# Shaping a minibinder against an AtpZ/AtpI family protein

The target is an AtpZ/AtpI family protein from Bacteroidota.

Target sequence: MTDNGDSMRKKTTNYAKYSSIGLQMLGTIGLGTYAGVKLDEWQGNKIPGWTLALSLLSIAAALYNFIRQVKS

Starting binder sequence: DPPEERYLIIATILQLAVVLAFKLMIFATEEDIREAKKEGAPEEEIKNLESIRKHFKSKLKKAESKLKSLVKKLKKFPSPSAKFVIAIAHL

Backbone model:
């Protein structure tokens, strides 16, 4: 049994690191968009104003979180 | 209040999120590759990172193609909401 186990672990850890960043972004934007859809449904809005506003806000928040992670 | 337009707006926003996520994952991978080369990391580590970068670039290309398809469909709706989402997709 060799260093192949360590190499596989490092490769999986690197992939998990990058995928976690992507999942955080998708989660943030997805939740913001979902909340906006529910708010538009709750208020009976014909124009999806909450969906657009919350998705944009969520994109900004996701970018901020990414910058924080990179600078750390 | 056409349901097709609302669906397309939501789908386009989510696809934009996917494209952005892959772009940022590629950026993080490229930074790690630069740092590894600067520190003199083993060639195997650099090749592993480059393999991950290549995988993300392939996914990004597919995601961008899907975004373009959604934007094309969304252009059929001349509403201000649709035009706004189309504009964001070009950033």
């Amino acid at each position: 049994m060799t260093d192949n186990g360590d190499s596989m672990r490092k490769k999986t850890t690197n992939y998990a690191k990058y995928s976690s960043i992507g999942l955080q972004m998708l989660g943030t934007i997805g939740l913001g968009t979902y909340a906006g859809v529910k708010l538009d449904e709750w208020q009976g809005n014909k124009i999806p104003g909450w969906t657009l506003a919350l998705s944009l806000l969520s994109i900004a928040a996701a970018l901020y979180n990414f910058i924080r992670q990179v600078k750390s | 209040d056409p349901p097709e337009e609302r669906y397309l707006i939501i789908a386009t926003i989510l696809q934009l999120a996917v494209v952005l996520a892959f772009k940022l994952m590629i950026f993080a991978t490229e930074e790690d590759i630069r740092e590894a080369k600067k520190e003199g990391a083993p060639e195997e580590e650099i090749k592993n990172l480059e393999s991950i970068r290549k995988h993300f670039k392939s996914k990004l290309k597919k995601a961008e193609s899907k975004l373009k398809s959604l934007v094309k469909k969304l252009k059929k709706f001349p509403s201000p909401s649709a035009k706004f989402v189309i504009a964001i997709a070009h950033l």

Nothing here rests on measurement: every structure and every effect on binding is a computed prediction.

## Along the target's helices

Round 1 places I52M on the binder: predicted binding falls below that of the starting design, which is the first baseline. In the binder's second helix, Ile52 rests against the target's Asn14, Tyr15 and Tyr18. With methionine there, the binder cannot be placed reliably. Both side chains are hydrophobic, so the site may prefer the compact, branched shape of isoleucine to a longer, more flexible chain.

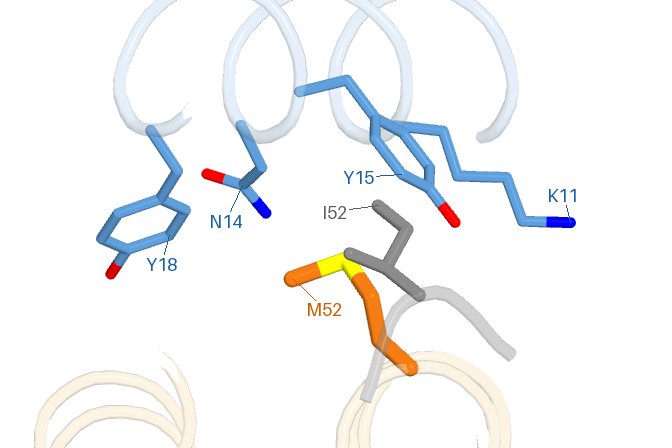
I52M beside target Lys11, Asn14, Tyr15 and Tyr18, with the old side chain in gray, the new one in orange and target residues in blue. Throughout, dashed lines are the polar contacts of just the one model drawn; the text counts only contacts that most of the models share.

If D32A and S81E are applied together, as in round 2, binding is expected to drop. The binder's Asp32 forms a salt bridge with target Lys17, and it both touches and hydrogen-bonds to target Tyr18. Alanine can supply neither polar interaction. Binder Ser81 only grazes the target's Ile47, Pro48 and Leu52, a nonpolar neighborhood that may suit glutamate poorly. The modelled complex is uncertain, and either mutation could be responsible.

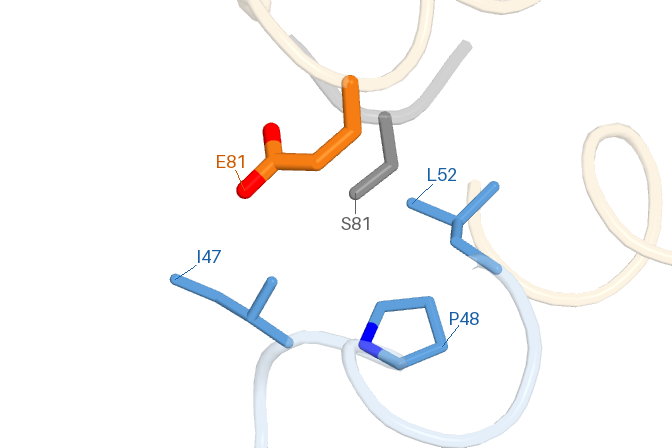
S81E near target Ile47, Pro48 and Leu52.

The round 3 variant, A17Y, has lower predicted affinity than the baseline. Ala17, in the binder's first helix, lies against target Ile29, and the tyrosine variant yields no dependable binding arrangement. Alanine lets helices approach closely, so a large ring here probably needs more room than the site offers.

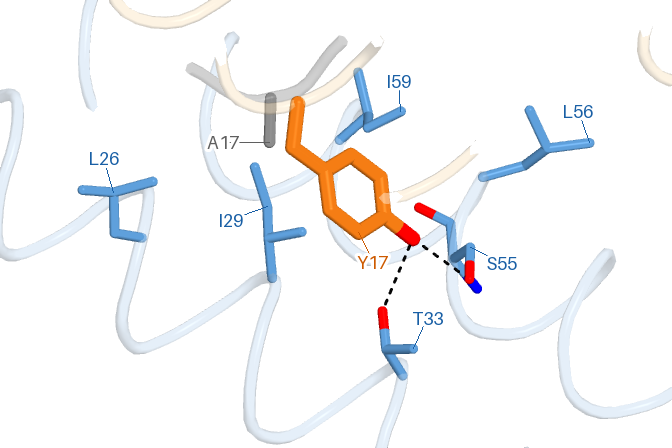
A17Y among target Leu26, Ile29, Thr33, Ser55, Leu56 and Ile59.

From what the model says, pairing L49Y with F56G in round 4 likely diminishes binding. The binder's Leu49 contacts target Asn14 and Tyr18, while its Phe56 contacts target Tyr15 and Tyr18. One mutation adds bulk, and the other replaces a ring with glycine, which tends to destabilize helices. Either might disrupt the second helix's fit, but the new contacts are too uncertain to tell.

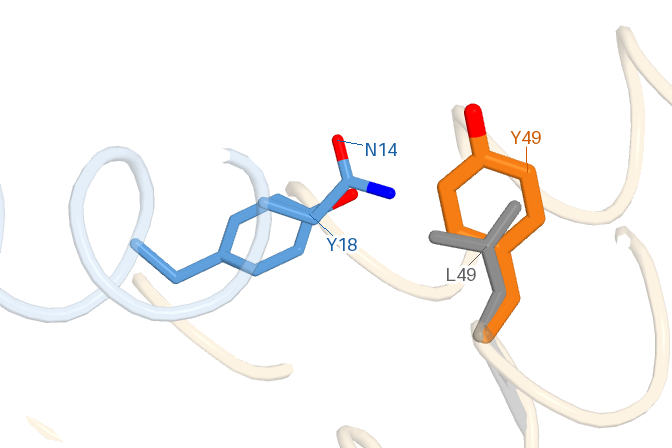
L49Y beside target Asn14 and Tyr18, with the variant superimposed on the earlier design's pose.

Relative to the baseline, D32E with N48D weakens the predicted association in round 5. Glutamate keeps the charge of binder Asp32 but reaches farther, which may spoil the geometry with target Lys17 and Tyr18. Binder Asn48 leans on target Lys11, where an acid might seem welcome. Yet the variant has no trustworthy placement, suggesting that matching charges is not enough. The starting design remains the baseline.

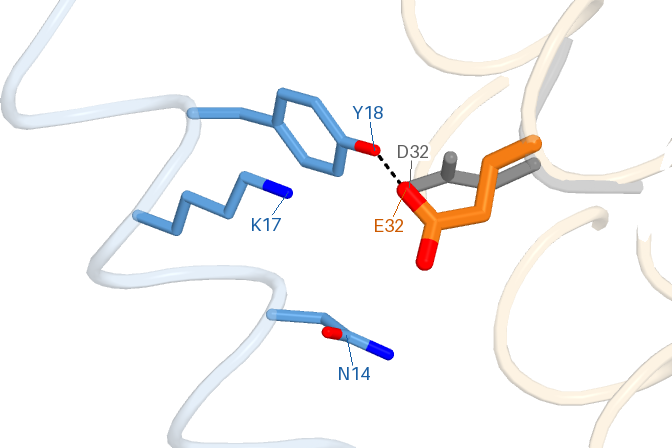
D32E with target Asn14, Lys17 and Tyr18.

## The binder's N-terminal end and second helix

Round 6 puts R6M on the binder: predicted binding is about level with the baseline. Binder Arg6 hydrogen-bonds to the backbone of target Asn45, whereas methionine settles against target Pro48. Elsewhere, binder Leu14 leaves target Thr33, and binder Glu44 loses its hydrogen bond to target Ser7. The new nonpolar contact may offset these losses, but the mutation is not kept.

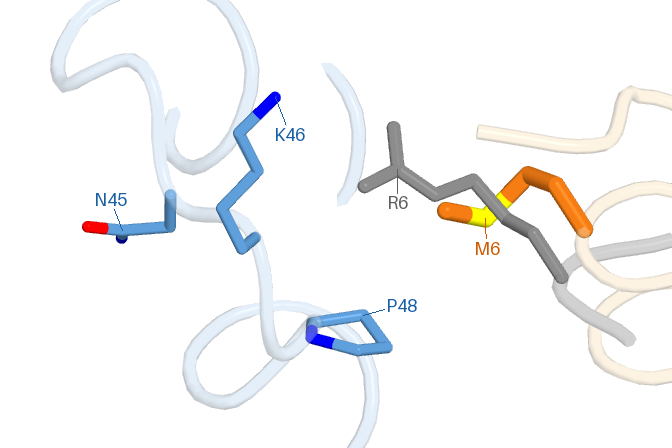
R6M near target Asn45, Lys46 and Pro48.

If the binder takes E45D and H55D, as in round 7, binding is predicted to rise. Its Glu45 has no stable partner on the target, but the shorter Asp45 forms a salt bridge with target Lys10. Binder Asp55 keeps the hydrogen bond that histidine makes to target Tyr15, though not the packing. The binder's Glu44 also gains packing against target Ser7, and its Asn48 now hydrogen-bonds to that serine's side chain and backbone. This richer polar network plausibly explains the gain, although neither mutation can be credited alone. Both enter the baseline.

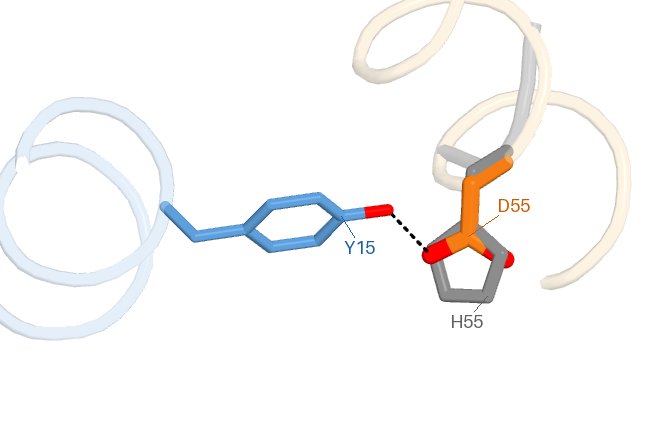
H55D beside target Tyr15.

Variant D55Y, in round 8, shows lower computed affinity than this new baseline. Binder Asp55 hydrogen-bonds to target Tyr15, which the replacement tyrosine hardly contacts. Binder Arg6 also loses its bond to the backbone of target Asn45, and the contacts around target Ser7 thin out. A well-placed hydrogen bond appears more useful here than a large ring.

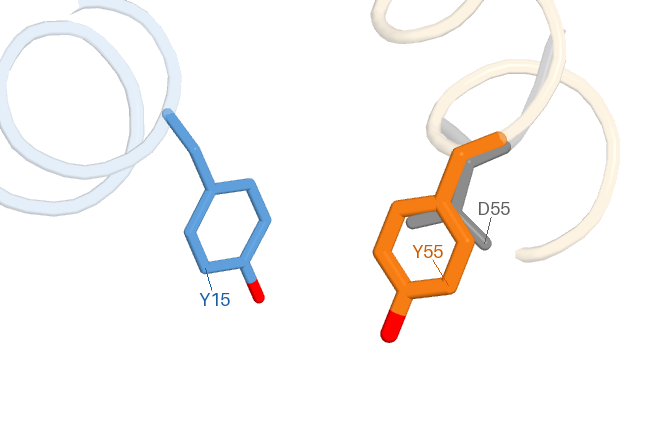
D55Y beside target Tyr15.

According to the model, D1S in round 9 likely enhances binding. Asp1, at the binder's tip, touches target Lys46, while serine makes no lasting contact. Farther away, binder Leu24 gains contact with target Leu63, and binder Asn48 loses its bond to the backbone of target Ser7. These shifts do not clearly explain the improvement. D1S joins E45D and H55D in the baseline.

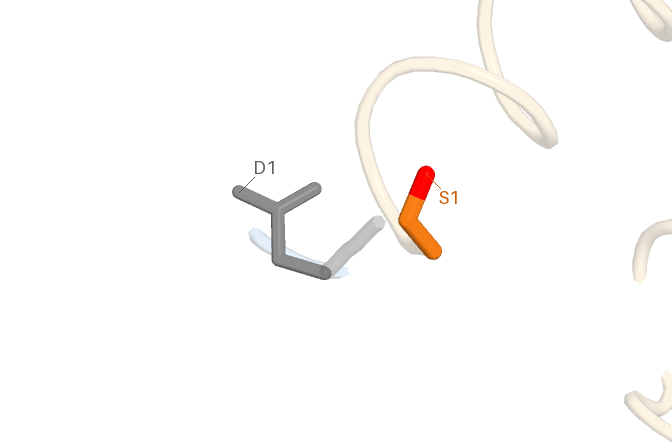
D1S with the old binder superimposed on the new pose and no target residue near enough to draw.

## The hydrophobic face and the surroundings of target Tyr18

Compared with the baseline, I88V leaves the predicted association essentially unchanged in round 10. In the binder's third helix, isoleucine and valine both reach target Leu56, although binder Ser81 slips away from target Pro48 in the variant. The position seems to tolerate a side chain one carbon smaller. Ile88 stays.

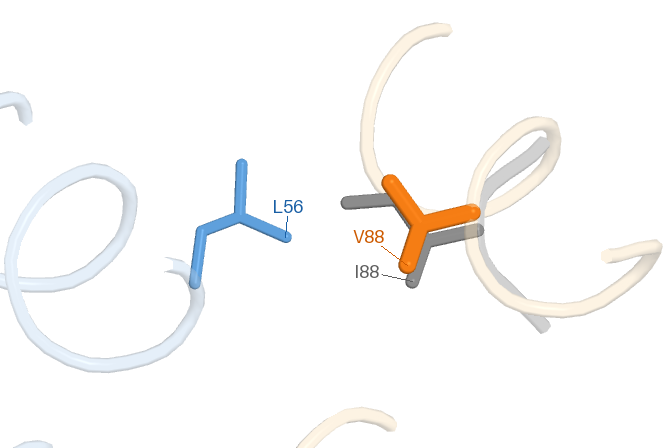
I88V against target Leu56.

Round 11 brings A21N and A28H to the binder: predicted binding is sharply down. Asn21 keeps the alanine's contacts with target Gly22 and Leu26. His28 still meets target Tyr18 and also reaches target Phe66 and Val70. However, packing is lost between binder Val18 and target Leu26, binder Met25 and target Gly22, and binder Glu44 and target Ser7. Larger, polar side chains may be wedging apart a close nonpolar fit, though their separate effects are unknown.

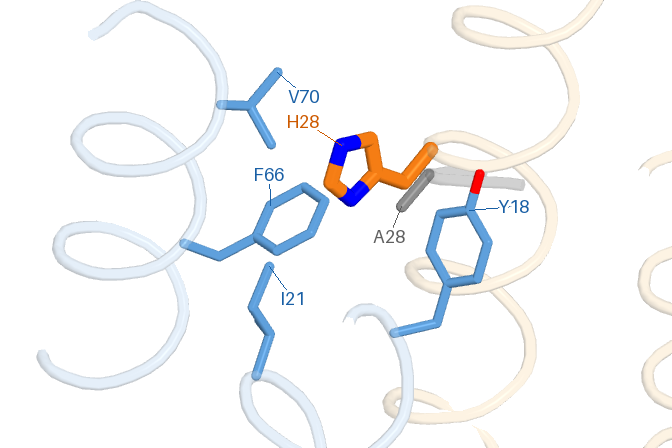
A28H among target Tyr18, Ile21, Phe66 and Val70.

If F56Y is applied, as in round 12, binding is expected to stay flat. Tyrosine covers target Tyr15 and Tyr18 much as phenylalanine does, while binder Lys59 loses its hydrogen bond to target Tyr15. The added hydroxyl seems to bring no net benefit, and the baseline retains Phe56.

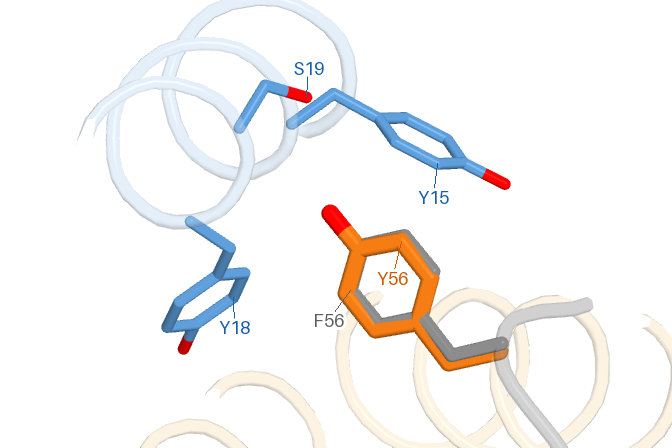
F56Y with target Tyr15, Tyr18 and Ser19.

The round 13 variant, I9S with D32Q, has far lower predicted affinity than the baseline, and its position on the target is unresolved. Binder Ile9 only brushes target Pro48 and Leu52, whereas binder Asp32 bonds to target Lys17 and Tyr18. Neutral glutamine cannot preserve the salt bridge. All three replacements of Asp32 so far accompany a predicted loss, which points to a need for both its charge and its length, though each comes with a second mutation.

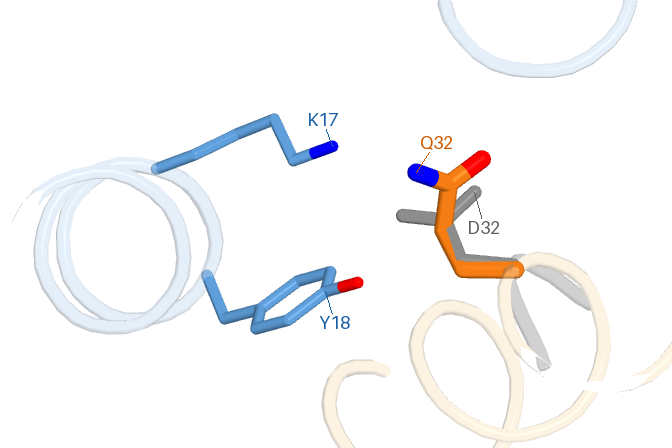
D32Q near target Lys17 and Tyr18, with the variant superimposed on the earlier design's pose.

The model suggests that V18L, in round 14, likely has little effect on binding. Either side chain lies against target Leu26, so the site appears to accept a slightly larger aliphatic residue. Binder Leu24 loses touch with target Leu63, and binder Ser81 with target Pro48, at no evident cost. Val18 is retained.

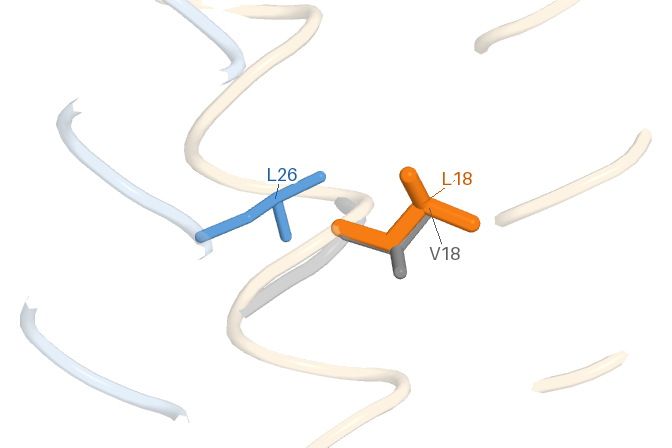
V18L against target Leu26.

Relative to the baseline, T29I with F56L does not appreciably alter the modelled association in round 15. Binder Ile29 contacts target Tyr18 just as threonine does, but binder Leu56 gives up that tyrosine and only skims target Tyr15. The binder's Met25 gains target Ile21, while its second helix loses further interactions with target Ser7, Lys11 and Tyr18. Either the ring at position 56 is dispensable or the isoleucine compensates. Neither mutation is carried forward.

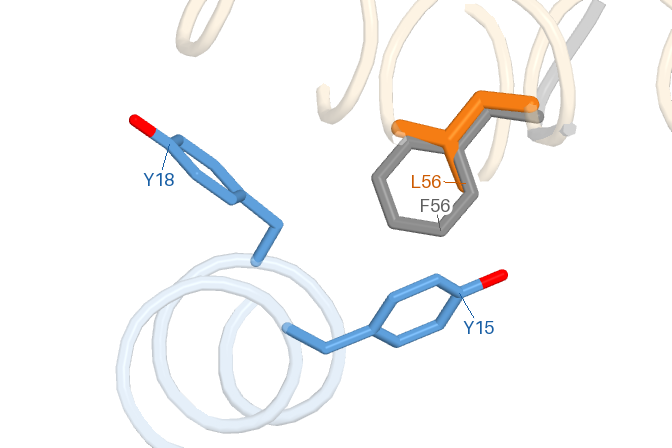
F56L beside target Tyr15 and Tyr18.

## Around target Leu52 and Phe66

Round 16 sets D55T and V85I on the binder: computed binding is down from the baseline. Ile85 rests against target Leu52, which valine scarcely reaches. Thr55, however, loses the aspartate's hydrogen bond to target Tyr15. Binder Lys59 lets go of the same tyrosine, and binder Leu14 leaves target Thr33. Together with round 8, this suggests that bonding to target Tyr15 matters, although V85I may share in the loss.

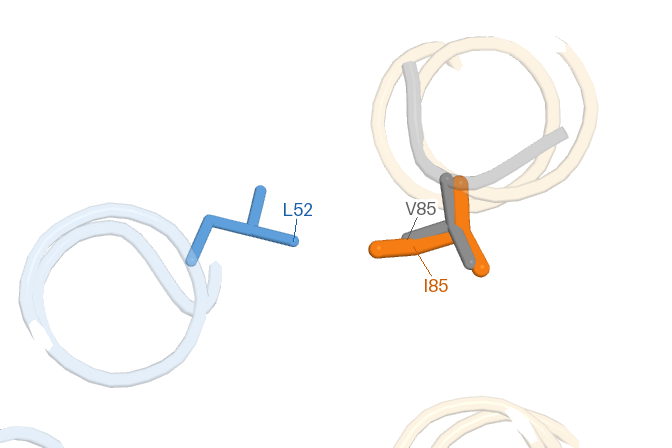
V85I against target Leu52.

If L24Y and V85Y are introduced, as in round 17, binding is predicted to decline. Binder Tyr24 keeps the leucine's contacts with target Met25 and Phe66, trades target Leu63 for Ile21 and Gln69, and hydrogen-bonds to that glutamine. Binder Tyr85 presses on target Leu52 and bonds to target Ser55. Despite further gains nearby, the binder's Ile10, Leu14 and Leu20 lose target Val37, Thr33 and Met25, respectively. The bulky rings may win local contacts at the expense of the first helix's overall fit.

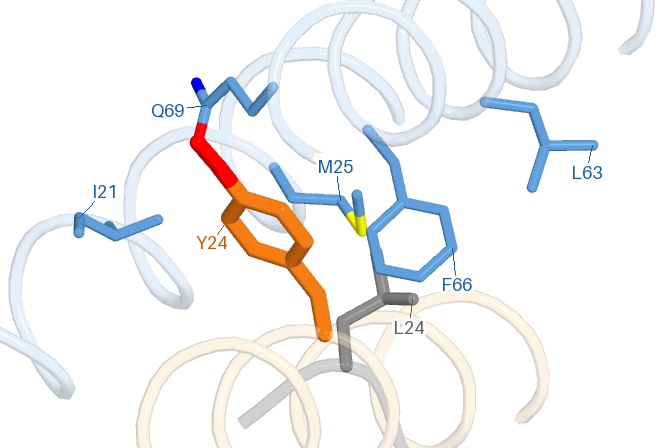
L24Y among target Ile21, Met25, Leu63, Phe66 and Gln69.

In round 18, the variant carrying R6I and I13L has much lower modelled affinity than the baseline. Binder Arg6 by now makes only glancing contact with target Val37, Asp40 and Glu41, and isoleucine instead meets target Pro48. Binder Leu13 touches target Ser55 as Ile13 does. The binder's Phe27 gains target Val70, but its Leu24, Glu44 and Asn48 lose packing with target Leu63, Ser7 and Lys11, respectively. Since methionine is tolerated at position 6, altered branching at position 13 is a plausible cause, but the contacts do not readily explain so large a drop.

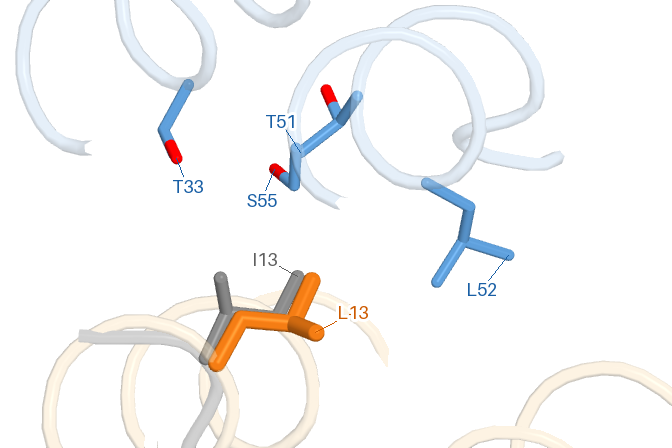
I13L among target Thr33, Thr51, Leu52 and Ser55.

From what the model says, L24A in round 19 likely enhances binding by a wide margin. Binder Leu24 contacts target Met25, Leu63 and Phe66, and alanine keeps all but Leu63. Binder Phe27 gains target Val70, while binder Leu20 loses target Met25. A small side chain may let the first helix seat more comfortably, a reading consistent with the predicted loss for the Tyr24 variant. L24A is kept.

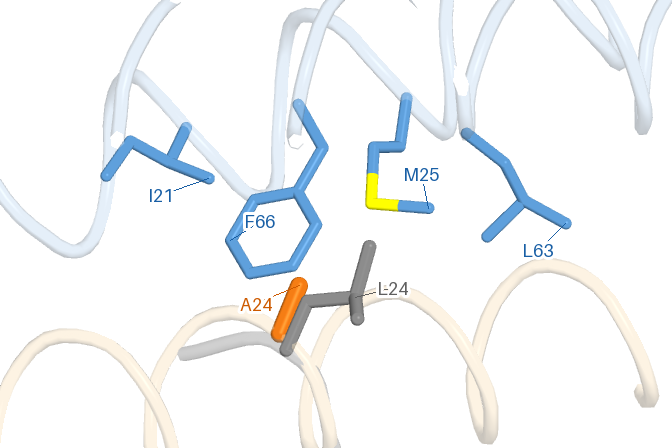
L24A among target Ile21, Met25, Leu63 and Phe66.

## The whole interface

The best design overall carries D1S, L24A, E45D and H55D. It is predicted to bind far better than the start, and its interface is modelled with confidence.

Final binder sequence: SPPEERYLIIATILQLAVVLAFKAMIFATEEDIREAKKEGAPEEDIKNLESIRKDFKSKLKKAESKLKSLVKKLKKFPSPSAKFVIAIAHL

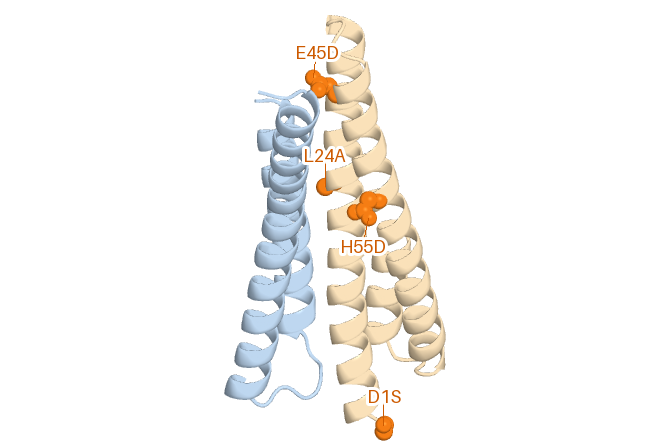
The final complex, with the target in pale blue, the binder in pale orange and side chains that differ from the start as orange spheres.

The predictions favor a first helix that mixes small and large nonpolar side chains. Alanines at binder positions 17, 21, 24 and 28 lie against the target's helix from Tyr18 to Ile29, while the binder's Ile10, Ile13, Leu14, Val18, Met25 and Phe27 supply the surrounding packing. The case for alanine is most direct at 17 and 24, where single mutations test it.

At the polar end, the predictions favor aspartates at binder positions 32, 45 and 55. The first pairs with target Lys17 and Tyr18, the second with target Lys10 and the third with target Tyr15. Binder Ile52, flanked by Leu49 and Phe56, gives the target's tyrosines a hydrophobic surface. Serine is preferred to aspartate at binder position 1, for no clear structural reason, and positions 18, 56 and 88 tolerate conservative changes.

The modelled results argue against bulky or polar residues at the alanine positions, against replacing binder Asp32 or Ile52, and against giving up the hydrogen bond from position 55. On this target, they favor a close fit along the whole helix over extra contacts from a larger side chain.